Client: The target is 4a-hydroxytetrahydrobiopterin dehydratase from Myxococcota.

Target sequence: MAKKVDDDAIAAFLKGAEDWSREGDSIVRDFKAASDRDAVRAIGRIADLAIGANHHPELTWVYDSLHIVLSTHDVGGLTKKDLHLAGCIDDVLADTPSA

Starting minibinder: SIIEKYLLKASEIRKGFVEYFSIRLGVPIDIMYIILRVRVKKGNIARELVKTISFKSEEELEKGFKEFLKELEKFLKEFKEEVK

Structure prediction before any mutation:
């Protein structure tokens, strides 16, 4: 059911979403929260988004820093779910105190 | 949320040798997963704790996290002794 998006769609997304970059079959974003408590709160909110969207970010968390990876392993690349979730994650992080 | 609650608890017991936590969330079919990875390193010694929590309810999620915290505490204590 999920379809891999083409490179033009990815490029268009990245033009409007400057905090994300492409890493092979994934898009990645780094974020440094104002505190590790702020980082954990963001993780919880991102997890709630992922459950609601039935889609899977990978989050690496070290103190106040997050590294976020989105991909759709089933298709070996990116889908519309990845790009939509990236936008929702941007909204969470915009509302998260940052360093 | 339950995830936020238990990650805060994990943060309170982690040590300075924790290199990272990694969280992967999955809802592949009719069951949800959380895969938790904790990597520790000091000098040439590195170890990793991996816990998968599969759950259909908040009760199962909370039970999984309670188990993770116990395993984490033991893992960190053992690593600290190993690298002492």
């Amino acid at each position: 059911m999920a379809k891999k998006v083409d490179d033009d769609a990815i490029a268009a997304f990245l033009k409007g979403a400057e905090d994300w970059s492409r890493e092979g079959d994934s898009i990645v974003r780094d974020f440094k929260a104002a505190s590790d408590r702020d980082a954990v709160r963001a993780i919880g909110r991102i997890a709630d988004l992922a459950i609601g969207a039935n889609h899977h970010p990978e989050l690496t968390w070290v103190y106040d820093s997050l590294h976020i990876v989105l991909s759709t392993h089933d298709v070996g690349g990116l889908t519309k779910k990845d790009l939509h979730l990236a936008g929702c994650i941007d909204d969470v992080l915009a509302d998260t105190p940052s360093a | 949320s339950i995830i936020e609650k238990y990650l805060l608890k994990a943060s309170e017991i982690r040590k300075g040798f924790v290199e990272y936590f990694s969280i992967r969330l999955g809802v592949p079919i009719d069951i949800m997963y959380i895969i938790l990875r904790v990597r520790v390193k000091k000098g040439n010694i590195a170890r990793e704790l991996v816990k998968t929590i599969s759950f259909k309810s908040e009760e199962e999620l909370e039970k999984g996290f309670k188990e993770f915290l116990k395993e984490l505490e033991k893992f960190l204590k053992e690593f600290k002794e190993e690298v002492k």

Consultant: All structures and outcomes here come from computational prediction, and real binding may differ.

Client: What happens if the binder goes from arginine 14 to threonine and valine 27 to glutamate?

Consultant: Predicted binding is stronger, so this design becomes the reference. In the binder's first helix, position 14 gives up a salt bridge to target Asp36 and packing on Trp61 and Tyr63, while binder Ser11 loses its hydrogen bond to Asp36. In a loop, Glu27 keeps valine's contact with target Asn54, hydrogen-bonds to it and reaches His56. A polar group plausibly suits these polar neighbours, though the replacements cannot be judged separately.

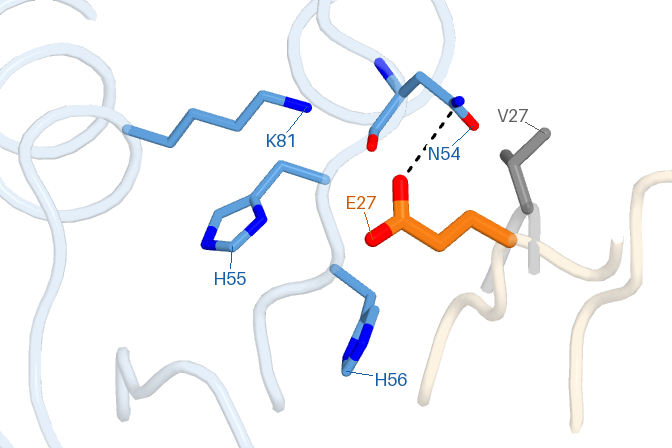
Valine 27 to glutamate near target Asn54 and His56, with the old side chain gray, the new one orange and target residues blue. These views use one predicted model apiece and draw its polar contacts as dashes; a bond that most other predictions lack is treated as absent in the text.

Client: What about serine 22 to isoleucine, arginine 24 to serine and leucine 25 to phenylalanine?

Consultant: The predicted effect is positive, and all three carry forward. They lie in the binder's first strand. Ile22 rests against target Glu58 and Thr60, which serine only grazed, and Ser24 trades a salt bridge with Glu58 for a hydrogen bond. Phe25 keeps leucine's contacts with target Ala47 and Pro57, exchanging Ile51 and His56 for Ala50. Better nonpolar packing may be the reason.

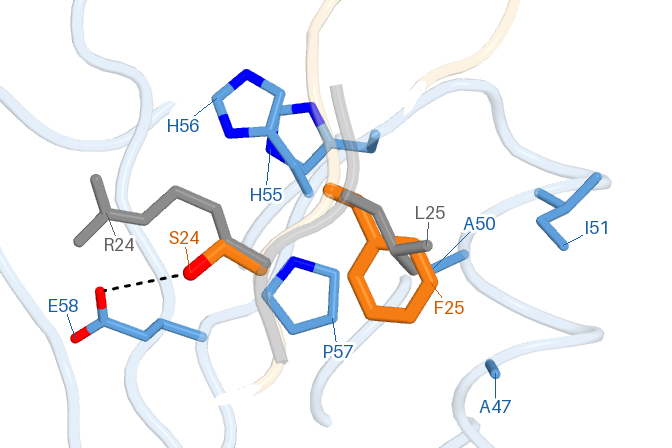
Leucine 25 to phenylalanine and arginine 24 to serine, with target Ala47, Ala50, Pro57 and Glu58.

Client: And phenylalanine 17 to isoleucine with phenylalanine 25 to tyrosine?

Consultant: Predicted binding is weaker, and the reference stands. Loop residue 17 only brushes target Tyr63 either way. Tyr25 retains the ring's packing and adds target Leu59 and a backbone hydrogen bond with His56, while binder Glu4 loses target Val40. Burying a hydroxyl could be costly, but the contacts give no clear explanation.

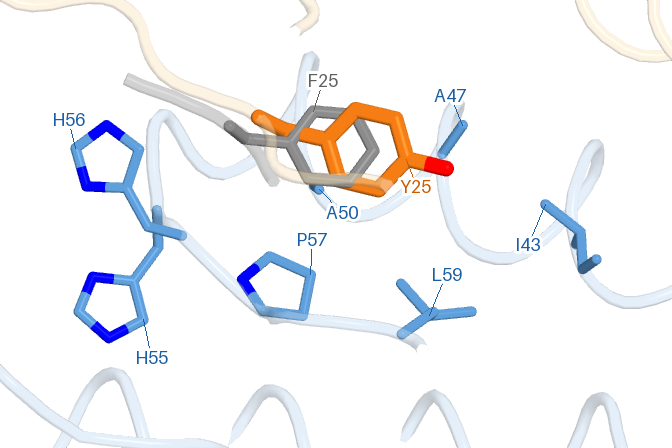
Phenylalanine 25 to tyrosine among target Ala47, Ala50, His56, Pro57 and Leu59.

Client: What does serine 1 to asparagine do?

Consultant: It strengthens predicted binding and joins the reference. At the binder's N-terminus, serine hardly reaches target Gly44 and Asp48. Asparagine lies against Gly44 and hydrogen-bonds to both its backbone and Asp48. This replacement comes alone, so the gain belongs to it, probably because the longer amide reaches partners that serine cannot.

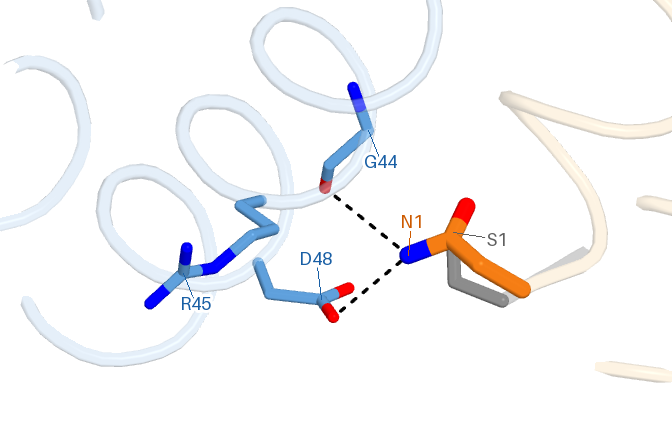
Serine 1 to asparagine beside target Gly44, Arg45 and Asp48.

Client: How about leucine 7 to tyrosine and leucine 8 to alanine?

Consultant: The predicted effect is strongly negative, and both leucines stay. From the first helix, Leu7 packs against target Ile43 and Trp61, and Leu8 against Arg37 and Val40. The new design has no reliable bound arrangement, so its contacts cannot be read. Tyrosine may crowd the site, alanine may leave a gap, or both.

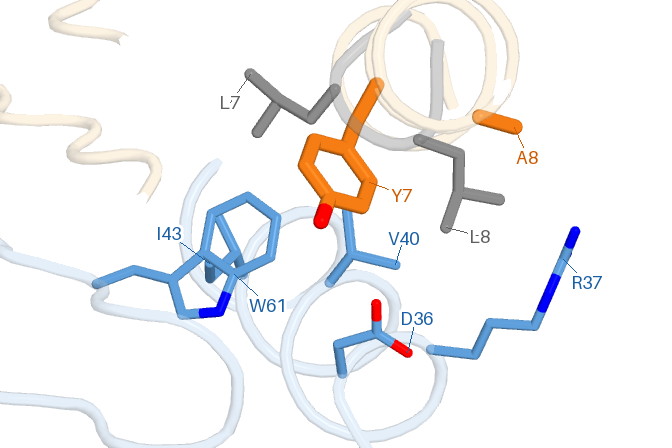
Leucine 7 to tyrosine and leucine 8 to alanine, with target Arg37, Val40, Ile43 and Trp61.

Client: Suppose we change tyrosine 20 to methionine, phenylalanine 21 to valine and methionine 32 to histidine?

Consultant: That weakens predicted binding, so none is kept. In the first strand, Phe21 packs on target Trp61 and shares a backbone hydrogen bond with it. Val21 touches Glu58 instead, suggesting that the strand has shifted, and binder Ile22 loses target Thr60. Position 20 remains peripheral, and His32, in the second strand, still meets target Ile51.

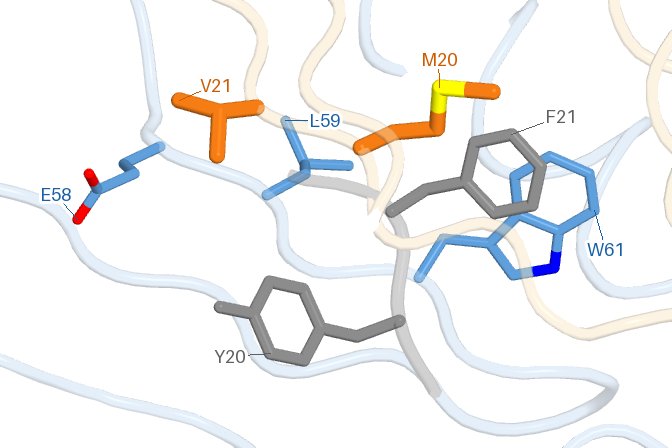
Phenylalanine 21 to valine and tyrosine 20 to methionine near target Glu58, Leu59 and Trp61, with the old binder overlaid on the new pose.

Client: What comes of valine 18 to lysine and methionine 32 to isoleucine?

Consultant: Much weaker predicted binding, leaving the reference unchanged. Loop residue Val18 makes a backbone hydrogen bond with target Tyr63, whereas Lys18 merely skims Trp61. Ile32 contacts target Ile51 as methionine does. A rearranged loop could be responsible, though a poorer fit of the branched isoleucine is also possible.

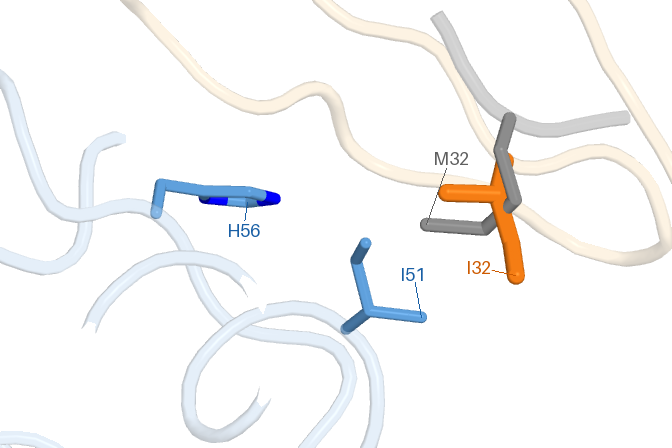
Methionine 32 to isoleucine, with target Ile51 and His56.

Client: And glutamate 27 to aspartate with tyrosine 33 to leucine?

Consultant: Here the predicted effect is positive, giving a new reference. Glu27 lies against target Asn54 and His56, hydrogen-bonding at this stage to His56, while the shorter Asp27 bonds to Asn54. Position 33, in the second strand, has no lasting target contact before or after. The contacts leave this gain unexplained.

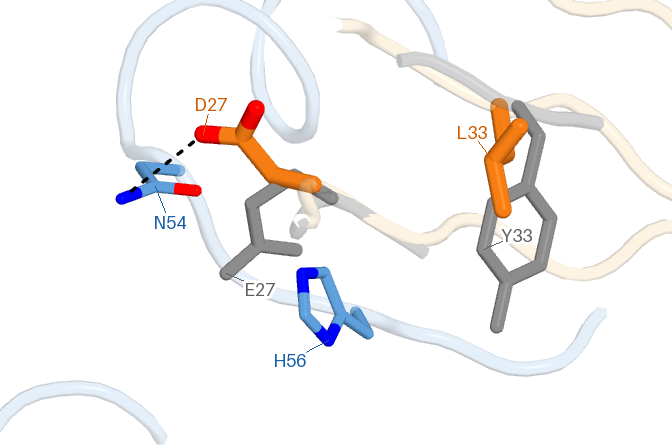
Glutamate 27 to aspartate and tyrosine 33 to leucine, with target Asn54 and His56.

Client: What about serine 11 to threonine and glutamate 19 to histidine?

Consultant: Predicted binding becomes far weaker, and neither is adopted. Helix residue 11 touches target Trp61 in both forms. At the start of the first strand, Glu19 grazes target Val62, while His19 packs on Tyr63. Binder Phe17 gains a backbone hydrogen bond with Tyr63 and Tyr20 meets Val62, but Ile22 loses target Thr60 and Ile23 loses Ile43. The strand may be gaining at its end at the expense of its middle.

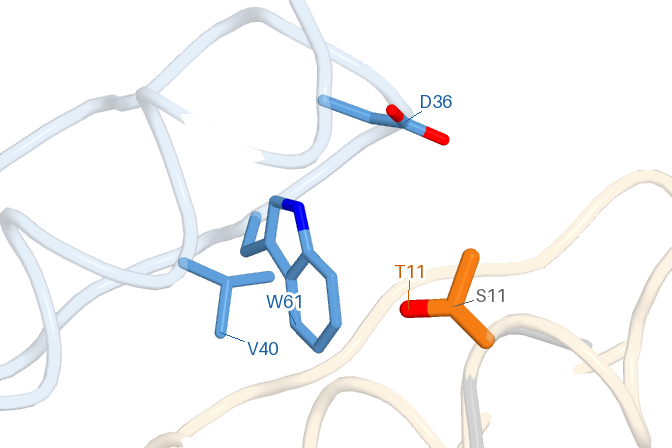
Serine 11 to threonine near target Asp36, Val40 and Trp61.

Client: How do phenylalanine 21 to glutamate and phenylalanine 25 to leucine fare?

Consultant: Their predicted effect is strongly negative, so the reference holds. Glu21 loses the packing and backbone bond with target Trp61, and Leu25 keeps none of the ring's contacts with Ala47, Ala50, His56 and Pro57. Binder Glu19 and Tyr20 gain contacts while Ile3, Glu4 and Ile22 lose some, suggesting a displaced binder. Leucine packed well enough at 25 in the starting design, so the charge beside Trp61 is the likelier cause.

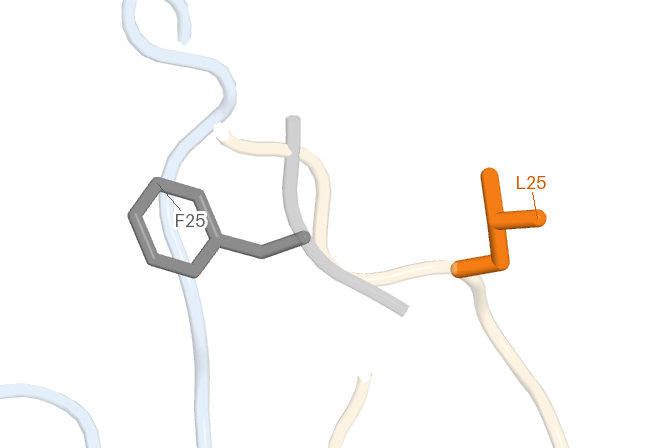
Phenylalanine 25 to leucine, with the old binder overlaid on the new pose and no target residue near enough to draw.

Client: And phenylalanine 21 to tryptophan with glycine 26 to alanine?

Consultant: Stronger binding is predicted, and both enter the reference. Trp21 preserves the backbone bond and packing with target Trp61. Strand residue 26 still only skims target His56, and binder Ile22 loses Thr60. The larger ring may cover Trp61 better, although alanine could also help by stiffening the strand.

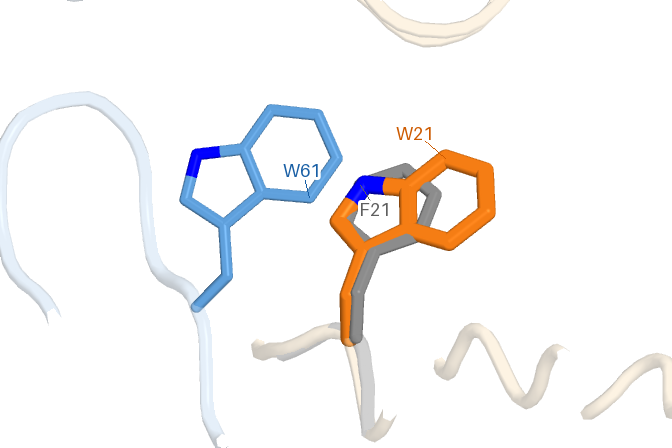
Phenylalanine 21 to tryptophan beside target Trp61.

Client: What does tryptophan 21 to valine do by itself?

Consultant: It has a negative predicted effect, so tryptophan stays. This time Val21 keeps both the backbone bond and the contact with target Trp61, and binder Ile22 regains Thr60. With the strand still paired, the loss probably reflects how much less surface valine offers to the target's ring.

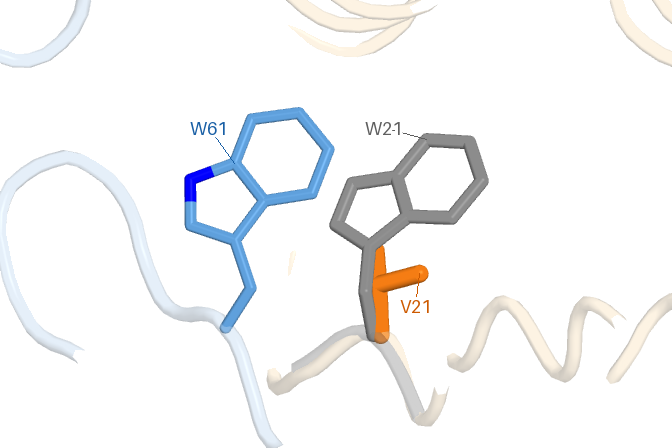
Tryptophan 21 to valine beside target Trp61.

Client: What about isoleucine 3 to valine and glutamate 19 to threonine?

Consultant: The design is predicted to bind more weakly and is set aside. In the first helix, Val3 touches target Gly44 and Ala47 as isoleucine does, and position 19 stays marginal. Binder Tyr20 picks up target Thr60 and Val62, but Leu7 and Ser11 both lose Trp61. Perhaps the smaller side chain lets the helix settle differently.

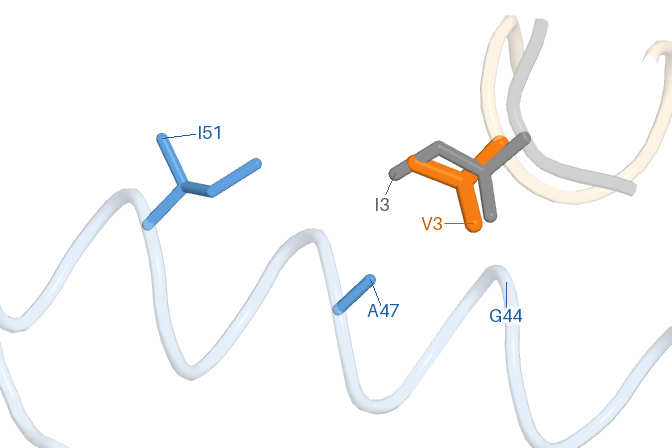
Isoleucine 3 to valine, with target Gly44, Ala47 and Ile51.

Client: And glutamate 4 to glycine with tyrosine 20 to aspartate?

Consultant: The predicted effect is negative, and the reference remains. Glu4 lies against target Val40 and Arg41, with a charge that complements the arginine. Glycine loses that packing and tends to loosen helices, which may be why binder Leu8 also loses Val40. Position 20 has little target contact with either side chain.

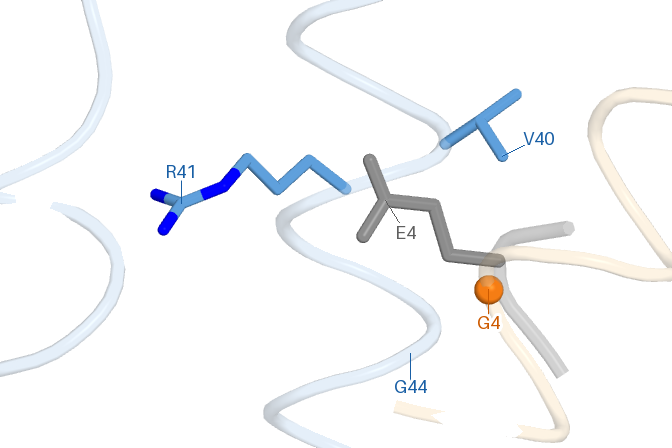
Glutamate 4 to glycine near target Val40, Arg41 and Gly44.

Client: What happens with asparagine 1 to glutamine and phenylalanine 25 to asparagine?

Consultant: Predicted binding is much weaker, so both are dropped. Gln1 loses the hydrogen bonds to target Gly44 and Asp48, suggesting that the amide's reach matters. Asn25 leaves the nonpolar patch of target Ala47, Ala50 and Pro57 and touches only His56. Binder Glu4 also loses target Val40, and Asp27 loses a hydrogen bond it makes to His56 in the reference. Either replacement could be costly.

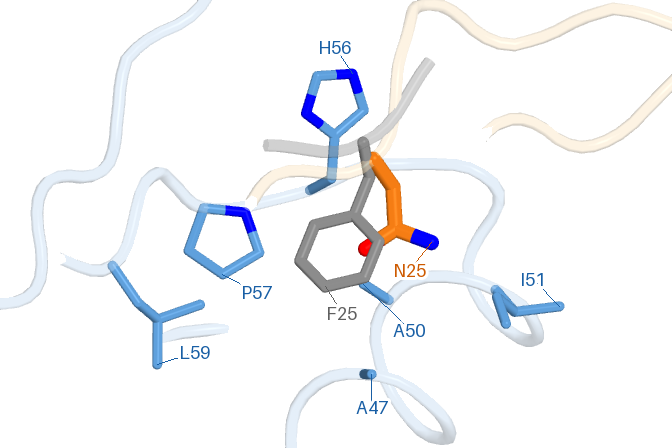
Phenylalanine 25 to asparagine, with target Ala47, Ala50, His56 and Pro57.

Client: How about leucine 7 to arginine and alanine 26 to threonine?

Consultant: The predicted effect is sharply negative, and neither is retained. No dependable complex emerges. Ala26 has little contact to lose, whereas Leu7 sits against target Ile43 and Trp61, a hydrophobic spot where a charge would probably be hard to bury.

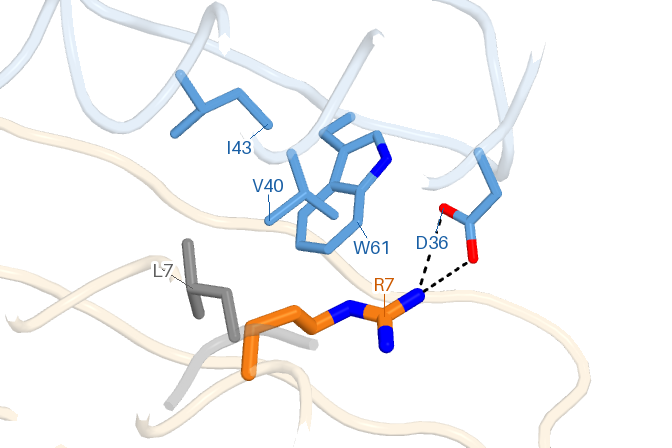
Leucine 7 to arginine among target Asp36, Val40, Ile43 and Trp61.

Client: And leucine 7 to arginine with glutamate 19 to lysine and isoleucine 23 to valine?

Consultant: Far weaker binding is predicted, again without a trustworthy pose, and the reference is unchanged. Glu19 is peripheral, but Ile23 packs on target Ile43 and pairs its backbone with Leu59, so shortening it could matter. Still, every design replacing Leu7 loses a reliable pose, which points to that position without isolating it.

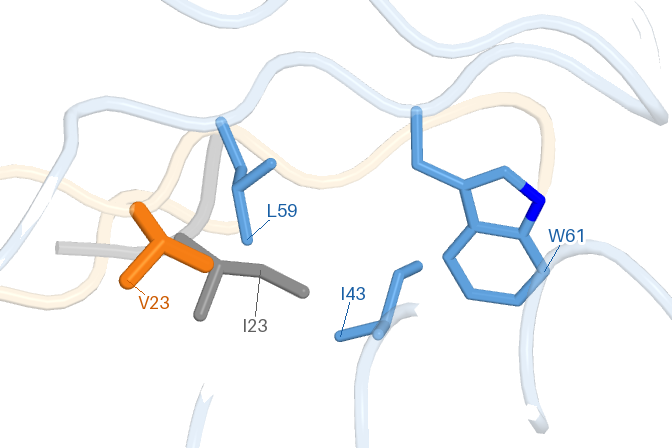
Isoleucine 23 to valine near target Ile43, Leu59 and Trp61.

Client: Which design is best overall?

Consultant: The one that introduces Trp21 and Ala26, and also carries Asn1, Thr14, Ile22, Ser24, Phe25, Asp27 and Leu33. Its predicted binding is far stronger than the starting design's, and its interface is modelled with confidence.

Final sequence: NIIEKYLLKASEITKGFVEYWIISFADPIDIMLIILRVRVKKGNIARELVKTISFKSEEELEKGFKEFLKELEKFLKEFKEEVK

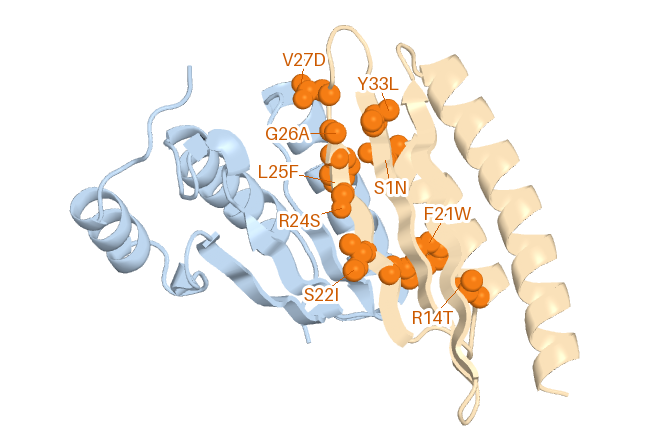
The final complex, with the target pale blue, the binder pale orange and side chains that differ from the start as orange spheres.

Client: What does this target want from a binder?

Consultant: The predictions favor a helix and a strand sharing a largely nonpolar surface. On the binder's helix, Ile3 covers target Gly44 and Ala47, Leu7 meets Ile43 and Trp61, and Leu8 and Glu4 lie along Arg37, Val40 and Arg41, with a small Ser11 beside Trp61.

The binder's strand pairs through the backbone at 21 and 23 with target Trp61 and Leu59. The favored side chains are a large aromatic at 21, isoleucine at 22 and 23, and phenylalanine at 25 against target Ala47, Ala50 and Pro57. Binder Met32 and Phe55 cover target Ile51. At the edges, short polar residues fit: Asn1 for target Gly44 and Asp48, and Asp27 for Asn54 and His56.

The predictions disfavor charge or a bulky ring at 7, small or charged residues at 21, polar groups at 25, and anything that displaces the strand. Apart from tryptophan over valine at 21 and asparagine over serine at 1, these preferences are inferred from contacts and from replacements made together.